# Designing a nanobody against a bacterial iron complex transport protein

The site on this bacterial iron complex transport system substrate-binding protein poses a mixed chemical problem. It spans strands, a helix and loops, with aromatic and aliphatic side chains lying among charged and polar ones. A binder has to cover the greasy parts without burying polar groups unpartnered.

Target sequence: MKIEKYAFGRMTVSGSTFTSDVVIFPERIRSPWWREEGHLLQLKDIEDILEYRPEALVIGTGYYGQMRVDPEVIEKLRDLNIDYYIQDSRKGMDIYNSLDTERKVGAFHLTC

Starting nanobody (VHH): EVQLVESGGGLVQAGGSLRLSCVASGISVSSLNVAWYRQPPGNERDWVATILKRNKGYADSVKGRFTVSRDNAKNTLYLQMNSLEPEDTATYYCWDVSRSIWGQGTLVTVSS

Here is the predicted structure of the unmutated complex.
Amino acid sequence: MKIEKYAFGRMTVSGSTFTSDVVIFPERIRSPWWREEGHLLQLKDIEDILEYRPEALVIGTGYYGQMRVDPEVIEKLRDLNIDYYIQDSRKGMDIYNSLDTERKVGAFHLTC
Amino acid sequence: EVQLVESGGGLVQAGGSLRLSCVASGISVSSLNVAWYRQPPGNERDWVATILKRNKGYADSVKGRFTVSRDNAKNTLYLQMNSLEPEDTATYYCWDVSRSIWGQGTLVTVSS
């Protein structure tokens, strides 16, 4: 999977364009990606990601970086020895596309 | 008090090579997730390469020509740039992904 374009509220991944938040797995894309609290990422929001157990996870916190990440998420990722990157979604795109591992996941908030 | 200082920039002819250094202080480079970015004259910063604890990644425009590495003994990260093109002209920065700390940059000019 490759992120081809990102603008506020819109992301093109491997030829498909999404206008809702996305989780990019190596061979599938989950969209919409709903969270109970739209600007707070909690453990329950990433259960499928944790089950997959990626080598690397990029968390895009929105175009302006407004989504917060619950400390419990960070603790869990560390405990599972998952390499993680928390950045606004513009820099998150750069990091995601740069990763040379096939076992990468990107979870992106597309708006604020 | 983590600091990153780039060096090794200069003027080089197309087809030439340079090695950039990013010297870390306040933290061991073995613990760092670092990305190299470049800012061409009059443009935004573009991602170049990432070096992580377990893997590396490269932008398509530099893949096969640029290589990132660590030297733990010198607490230094390197960006080896081969087969340089005029389009590689930019100020190059190293960036601590986790702490969002930038170096001051080093200028690379590639003449045709």
């Amino acid at each position: 999977m490759k992120i081809e374009k990102y603008a506020f509220g819109r992301m093109t991944v491997s030829g498909s364009t999404f206008t809702s938040d996305v989780v990019i797995f190596p061979e599938r894309i989950r969209s919409p990606w709903w969270r109970e609290e739209g600007h707070l990422l909690q453990l329950k929001d990433i259960e499928d990601i944790l089950e997959y157990r990626p080598e690397a996870l990029v968390i895009g916190t929105g175009y302006y970086g407004q989504m917060r990440v619950d400390p419990e998420v960070i603790e869990k990722l560390r405990d599972l020895n998952i390499d993680y990157y928390i950045q606004d979604s513009r820099k998150g795109m750069d990091i995601y596309n740069s990763l040379d591992t096939e076992r990468k996941v990107g979870a992106f908030h597309l708006t604020c | 008090e983590v600091q990153l200082v780039e060096s090794g920039g200069g003027l080089v002819q197309a087809g030439g090579s340079l090695r950039l250094s990013c010297v870390a202080s306040g933290i061991s480079v073995s613990s760092l997730n670092v990305a190299w970015y470049r800012q061409p004259p009059g443009n935004e910063r573009d991602w170049v390469a990432t070096i992580l604890k377990r893997n590396k990644g490269y932008a398509d425009s530099v893949k096969g020509r640029f290589t990132v590495s660590r030297d733990n003994a010198k607490n230094t990260l390197y960006l080896q740039m081969n087969s340089l093109e005029p389009e590689d002209t930019a100020t190059y920065y190293c960036w601590d992904v986790s702490r969002s700390i930038w170096g001051q940059g080093t200028l690379v000019t590639v003449s045709s």

Residues are numbered sequentially along each chain, not by an antibody scheme. All structures and binding effects here are computed, not measured, and may be mistaken.

At the start, the nanobody's framework Y37 hydrogen bonds to target D94, and its W47 rests against target D94 and S98. In CDR2, T50 hydrogen bonds to target S98, L52 covers target Y85 and L99, and R54 forms a salt bridge with target D83. In CDR3, W95 lies against target Q87 and K91, while V97 touches target I95 and makes a backbone hydrogen bond to target Q87. Each variant makes replacements in the running best, initially this design, and is compared with it.

Variant 1. S98H makes the nanobody more likely to bind, by the model. The CDR3 serine has no lasting contact with the target, whereas histidine reaches target Y85, and that ring-to-ring contact plausibly explains the gain. Elsewhere, binder K53 gains a salt bridge with target D83, and binder W102 settles against target K91. S98H is carried forward.

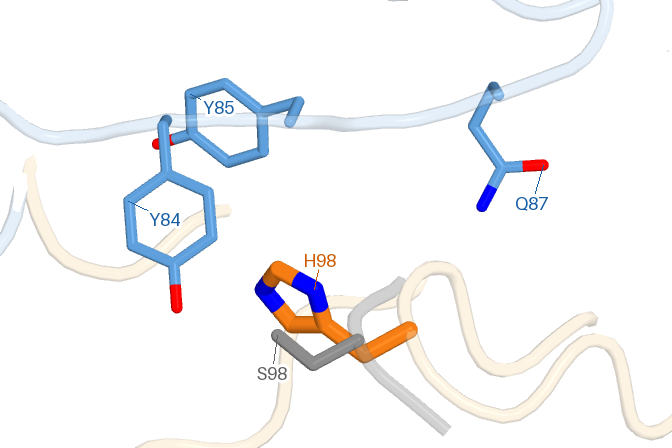
S98H near target Y84, Y85 and Q87, with the old side chain gray, the new one orange and target residues blue. Dashes in these pictures mark polar contacts in a single prediction; a bond that most other predictions lack is treated as absent in the text.

Variant 2. With H98R+S100F, the model finds binding much less likely. Both sit in CDR3, where H98 lies against target Y85 and S100 grazes target Q87. The variant has no reliable docked structure, so there are no new contacts to read. The added bulk may crowd the loop, but the pair is dropped without showing which replacement matters.

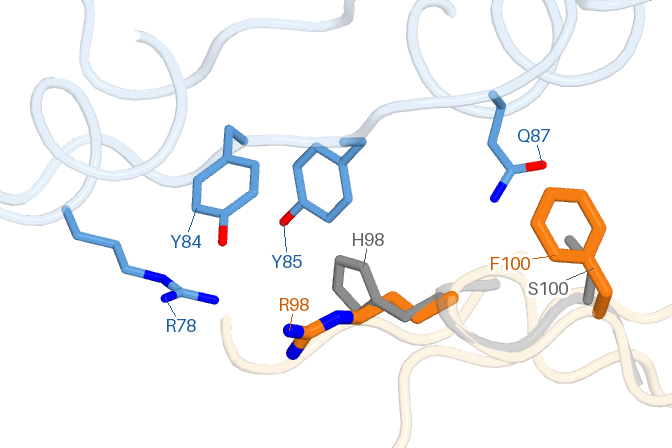
H98R+S100F laid onto the earlier design's pose, with target R78, Y84, Y85 and Q87.

Variant 3. L52S+S100R is far less likely to bind, by the model, which cannot place it with confidence. Serine removes the CDR2 leucine's hydrophobic cover from target Y85, and arginine brings a long, charged chain to the light CDR3 contact with target Q87. Either could be costly, and neither is kept.

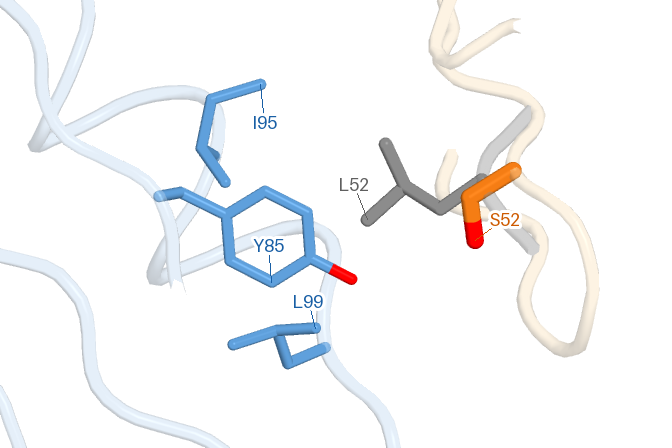
L52S laid onto the earlier design's pose, with target Y85, I95 and L99.

Variant 4. For N33D+S100N, predicted binding becomes much more likely. Binder position 33, in CDR1, only brushes target Y85 before and after, and the same goes for binder position 100 and target Q87. The salt bridge from binder K53 to target D83 is lost. These contacts do not explain so large a gain. Both replacements join the running best.

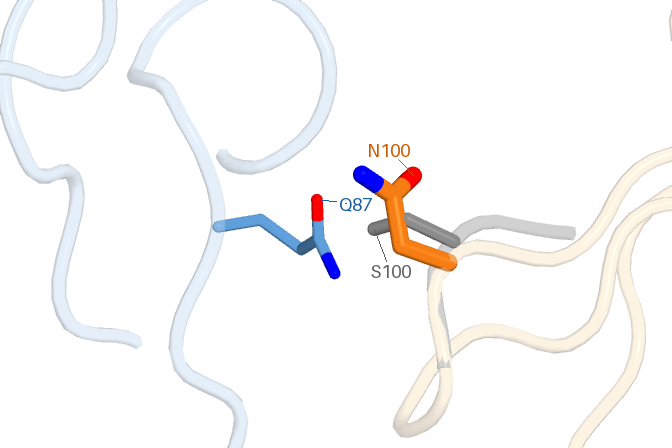
S100N beside target Q87.

Variant 5. G57S+H98K lowers the modelled likelihood of binding. In CDR2, serine turns a glancing contact with target S98 into a closer one, with a hydrogen bond to its backbone. Lysine keeps the contact with target Y85, and adds a salt bridge to target D83 and a hydrogen bond to the backbone of target Y84. Binder W95 and V97 gain packing too, but binder W47 leaves target S98 and binder N55 leaves target L99. The new polar bonds may not repay those losses and the cost of shedding water. The pair is set aside.

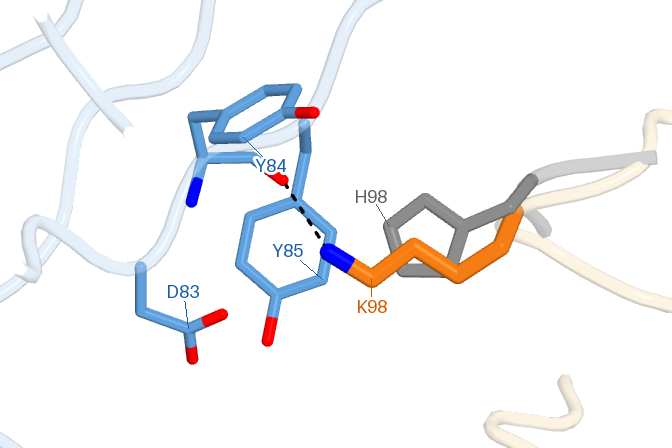
H98K with target D83, Y84 and Y85.

Variant 6. T50H+V97L leaves the nanobody far less likely to bind, by the model, and without a trustworthy pose. In the running best, CDR2's T50 sits against target S98, while CDR3's V97 touches target I95 and bonds through its backbone to target Q87. Both replacements are larger, so crowding is a reasonable guess. Neither stays.

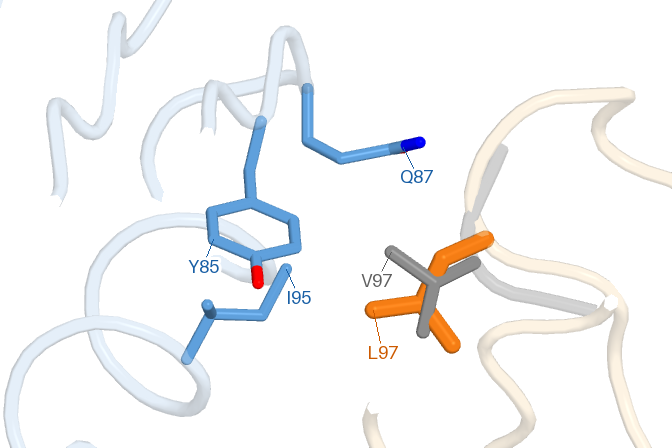
V97L with target Y85, Q87 and I95.

Variant 7. The model rates L52D+R54Y much less likely to bind and finds no dependable arrangement for the complex. Aspartate puts a charge where leucine meets the nonpolar surfaces of target Y85 and L99, and tyrosine cannot reproduce arginine's salt bridge to target D83. Either CDR2 change could account for the drop, and both are discarded.

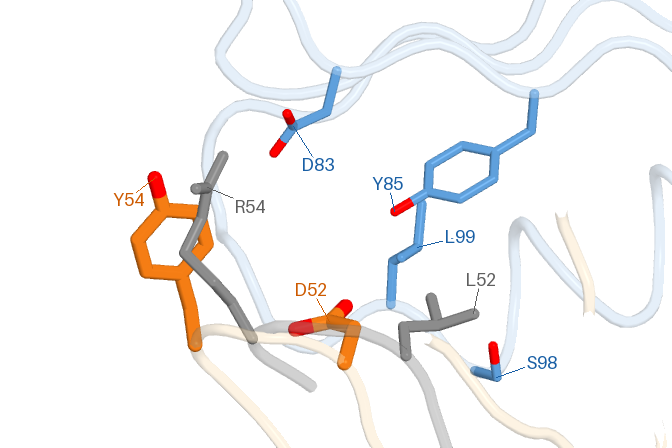
L52D+R54Y with target D83, Y85, S98 and L99.

Variant 8. N55R+H98R makes binding far less likely in the prediction. CDR2's N55 lies against target L99 and D100 and hydrogen bonds to the D100 backbone. Arginine gives up that bond and the L99 contact, forming salt bridges with target E55 and D83 and resting on target D100 and T101. Binder R98 stays against target Y85 and bonds to the backbone of target Y84. Exposed salt bridges often yield little, which may be why these do not compensate. The running best is unchanged.

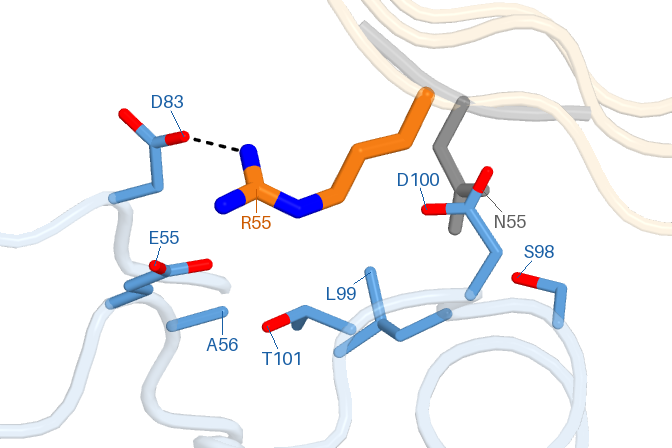
N55R with target E55, A56, D83, S98, L99, D100 and T101.

Variant 9. G57P alone makes the nanobody much less likely to bind, by the model, and no convincing pose emerges. The glycine only skims target S98, so little direct contact is at stake. Glycine permits backbone angles that proline forbids, which suggests that the shape of CDR2 matters here. Glycine stays.

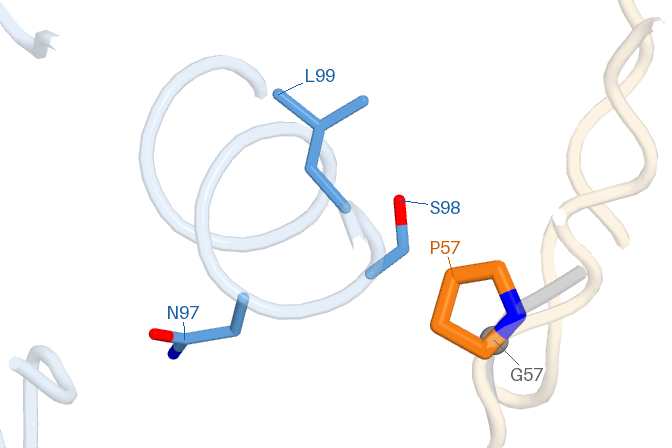
G57P laid onto the earlier design's pose, with target N97, S98 and L99.

Variant 10. With L52I+V97N, modelled binding is far less likely, and the docking is uncertain. Isoleucine remains greasy but branches closer to the backbone, which could spoil the fit against target Y85 and L99. Asparagine puts a polar amide where valine meets target I95. The two effects cannot be separated, and both replacements are dropped.

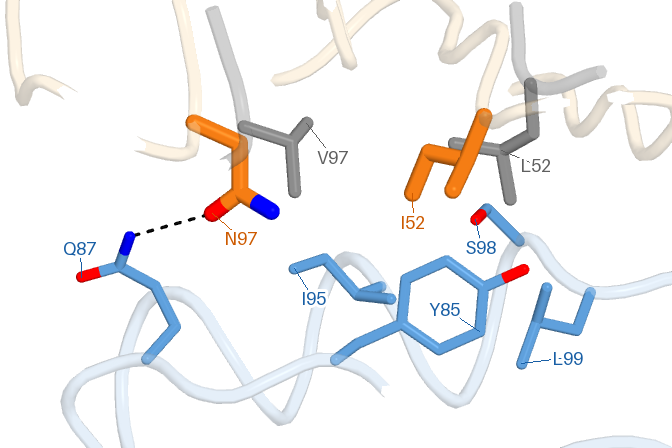
V97N+L52I with target Y85, Q87, I95, S98 and L99.

Variant 11. D33R+R54E is much less likely to bind, by the model. Where aspartate hardly reaches target Y85, binder R33 lies against it, hydrogen bonds to it and forms a salt bridge with target D83. Binder E54, however, loses arginine's bridge to D83 and makes no lasting contact. A positive charge supplied from CDR1 seems a poor substitute for one in CDR2, though losing D33 may also hurt. The swap is not kept.

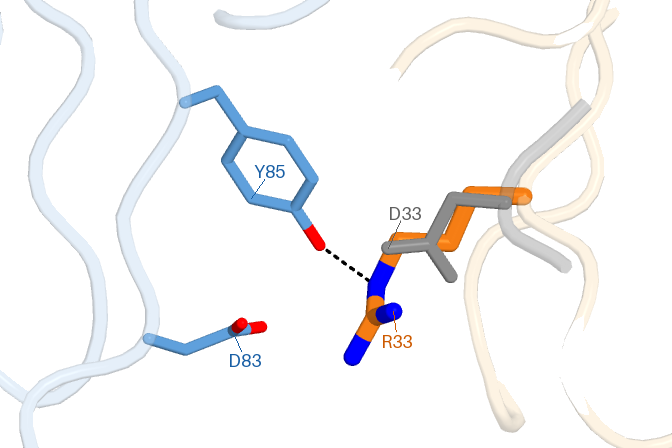
D33R with target D83 and Y85.

Variant 12. L52Y+N55L sharply reduces the predicted likelihood of binding, leaving no reliable pose. Tyrosine may be too big for leucine's place against target Y85 and L99. At binder position 55, leucine cannot make a side-chain hydrogen bond to the target D100 backbone. Neither is carried forward.

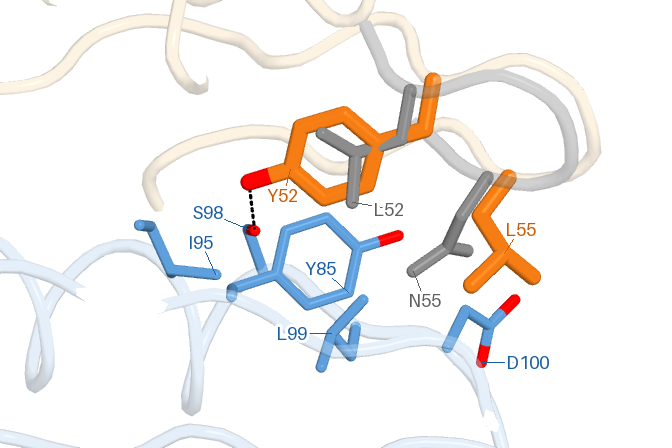
L52Y+N55L with target Y85, I95, S98, L99 and D100.

Variant 13. D33G+L52Y is also far less likely to bind, by the model, which again cannot settle on a complex. Glycine strips the side chain from the faint CDR1 contact with target Y85. The recurrence of L52Y casts suspicion on the tyrosine, although it is never tested alone. The pair is discarded.

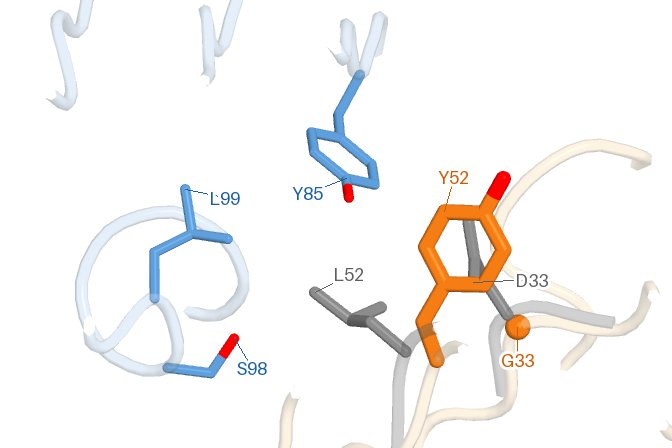
L52Y+D33G laid onto the earlier design's pose, with target Y85, S98 and L99.

Variant 14. S28D leaves the nanobody about as likely to bind as before, by the model. Neither serine nor aspartate at this CDR1 position holds any contact with the target, so the new charge probably just faces water. The running best keeps serine.

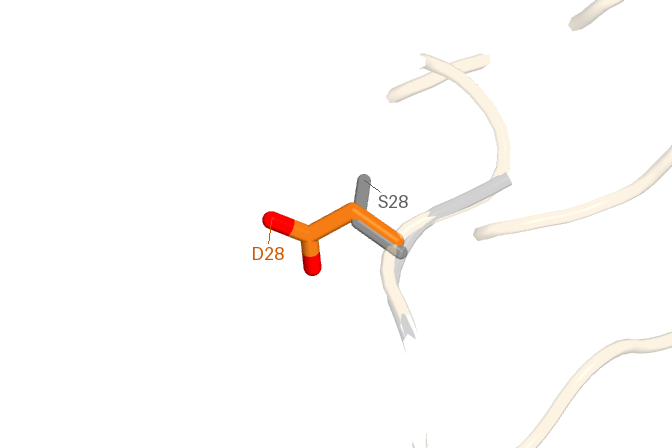
S28D, with no target residue close enough to be drawn.

Variant 15. The model finds V29A+N55G more likely to bind. CDR1 position 29 stays clear of the target. Glycine gives up asparagine's packing and hydrogen bond, and only grazes target S98 and D100. Its neighbor, binder R54, gains a salt bridge to target E55 and a hydrogen bond between its own backbone and that of target D100. Binder L52 shifts from target Y85 to target S98 as binder W47 leaves that serine. Glycine may let CDR2 settle into a better fit, but V29A could contribute. Both are carried forward.

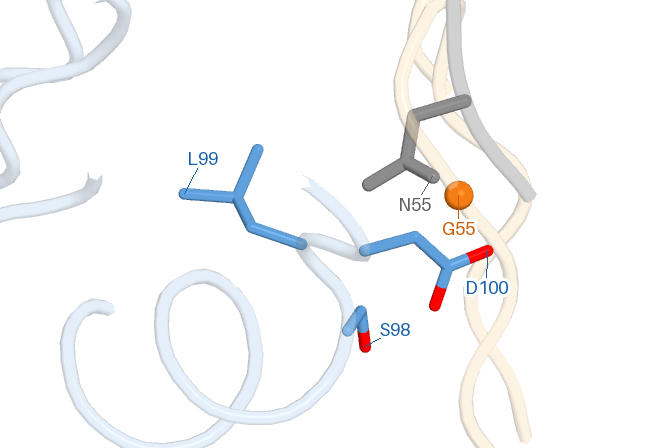
N55G with target S98, L99 and D100.

Variant 16. D33N, which restores the starting residue, makes predicted binding less likely. Both side chains merely brush target Y85. Elsewhere, a hydrogen bond that binder N100 makes to target Q87 in the running best disappears, as does a like-charge approach between binder K63 and target K2. This isolates a benefit from aspartate, perhaps an indirect one through the positioning of CDR3. D33 stays.

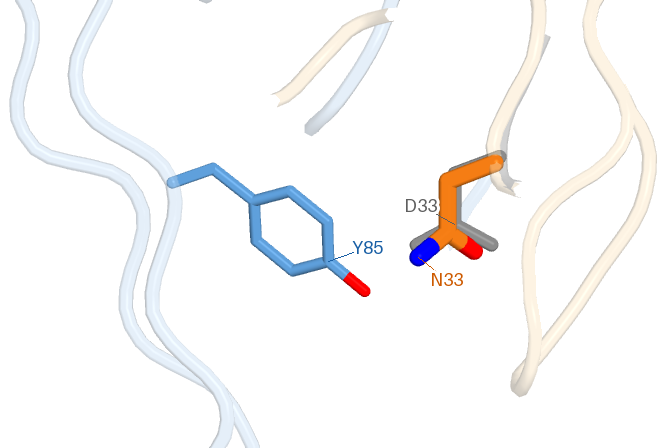
D33N beside target Y85.

Variant 17. K56N+G57D is far less likely to bind, by the model. In CDR2, K56 shares a backbone-to-backbone hydrogen bond with target S98, whereas asparagine only skims target S98 and D100. Aspartate presses closer to target S98 than glycine does. Binder T50 gains a hydrogen bond to that serine and binder W95 meets target I95, but binder N100 loses its bond to target Q87. A distorted CDR2 backbone is a plausible cause, and the pair is dropped.

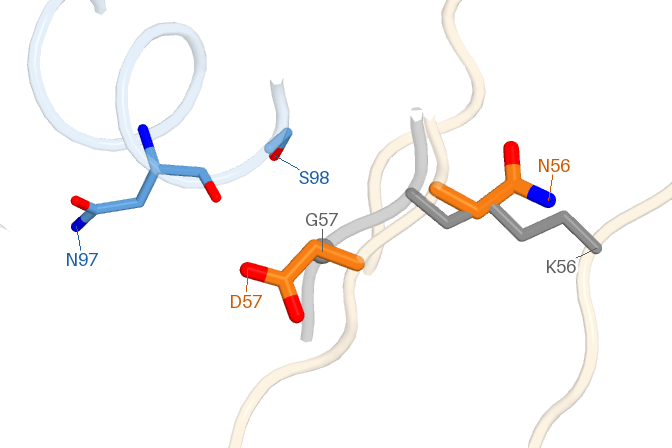
K56N+G57D with target N97 and S98.

The best design overall is variant 15, carrying V29A+N33D+N55G+S98H+S100N. By the model, it is much more likely to bind than the start, and its interface is predicted with confidence.

Final sequence: EVQLVESGGGLVQAGGSLRLSCVASGISASSLDVAWYRQPPGNERDWVATILKRGKGYADSVKGRFTVSRDNAKNTLYLQMNSLEPEDTATYYCWDVHRNIWGQGTLVTVSS

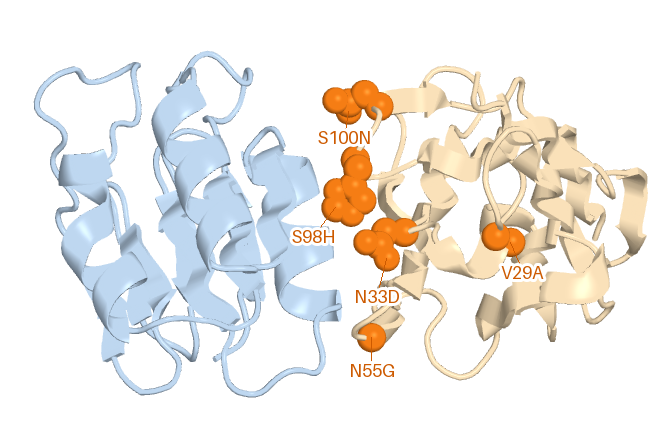
The final complex, with the target pale blue, the binder pale orange and side chains that differ from the start as orange spheres.

The predictions favor a binder that covers the target's Y85, I95 and L99 with closely fitting side chains. That means histidine at binder position 98 against Y85, valine at 97 against Y85 and I95, and leucine at 52 against L99. Every variant that replaces L52 or V97 fares far worse, though always with a second replacement present. Along the target helix, binder Y37 and W47 meet D94, binder W95 and W102 meet K91, and binder T50 meets S98.

For the polar parts, the predictions favor arginine at binder position 54, facing target E55 and D83, with backbone hydrogen bonds from binder R54 and K56 to target D100 and S98. The preferred loop has glycines at binder positions 55 and 57. A small amide at binder position 100 suits target Q87, and aspartate is preferred at binder position 33 despite its slight contact. The things to avoid are proline at binder position 57 and, more tentatively, extra bulk or polarity at 52 and 97, and long cationic side chains at 33, 55 or 98, whose added salt bridges never come with better predicted binding here.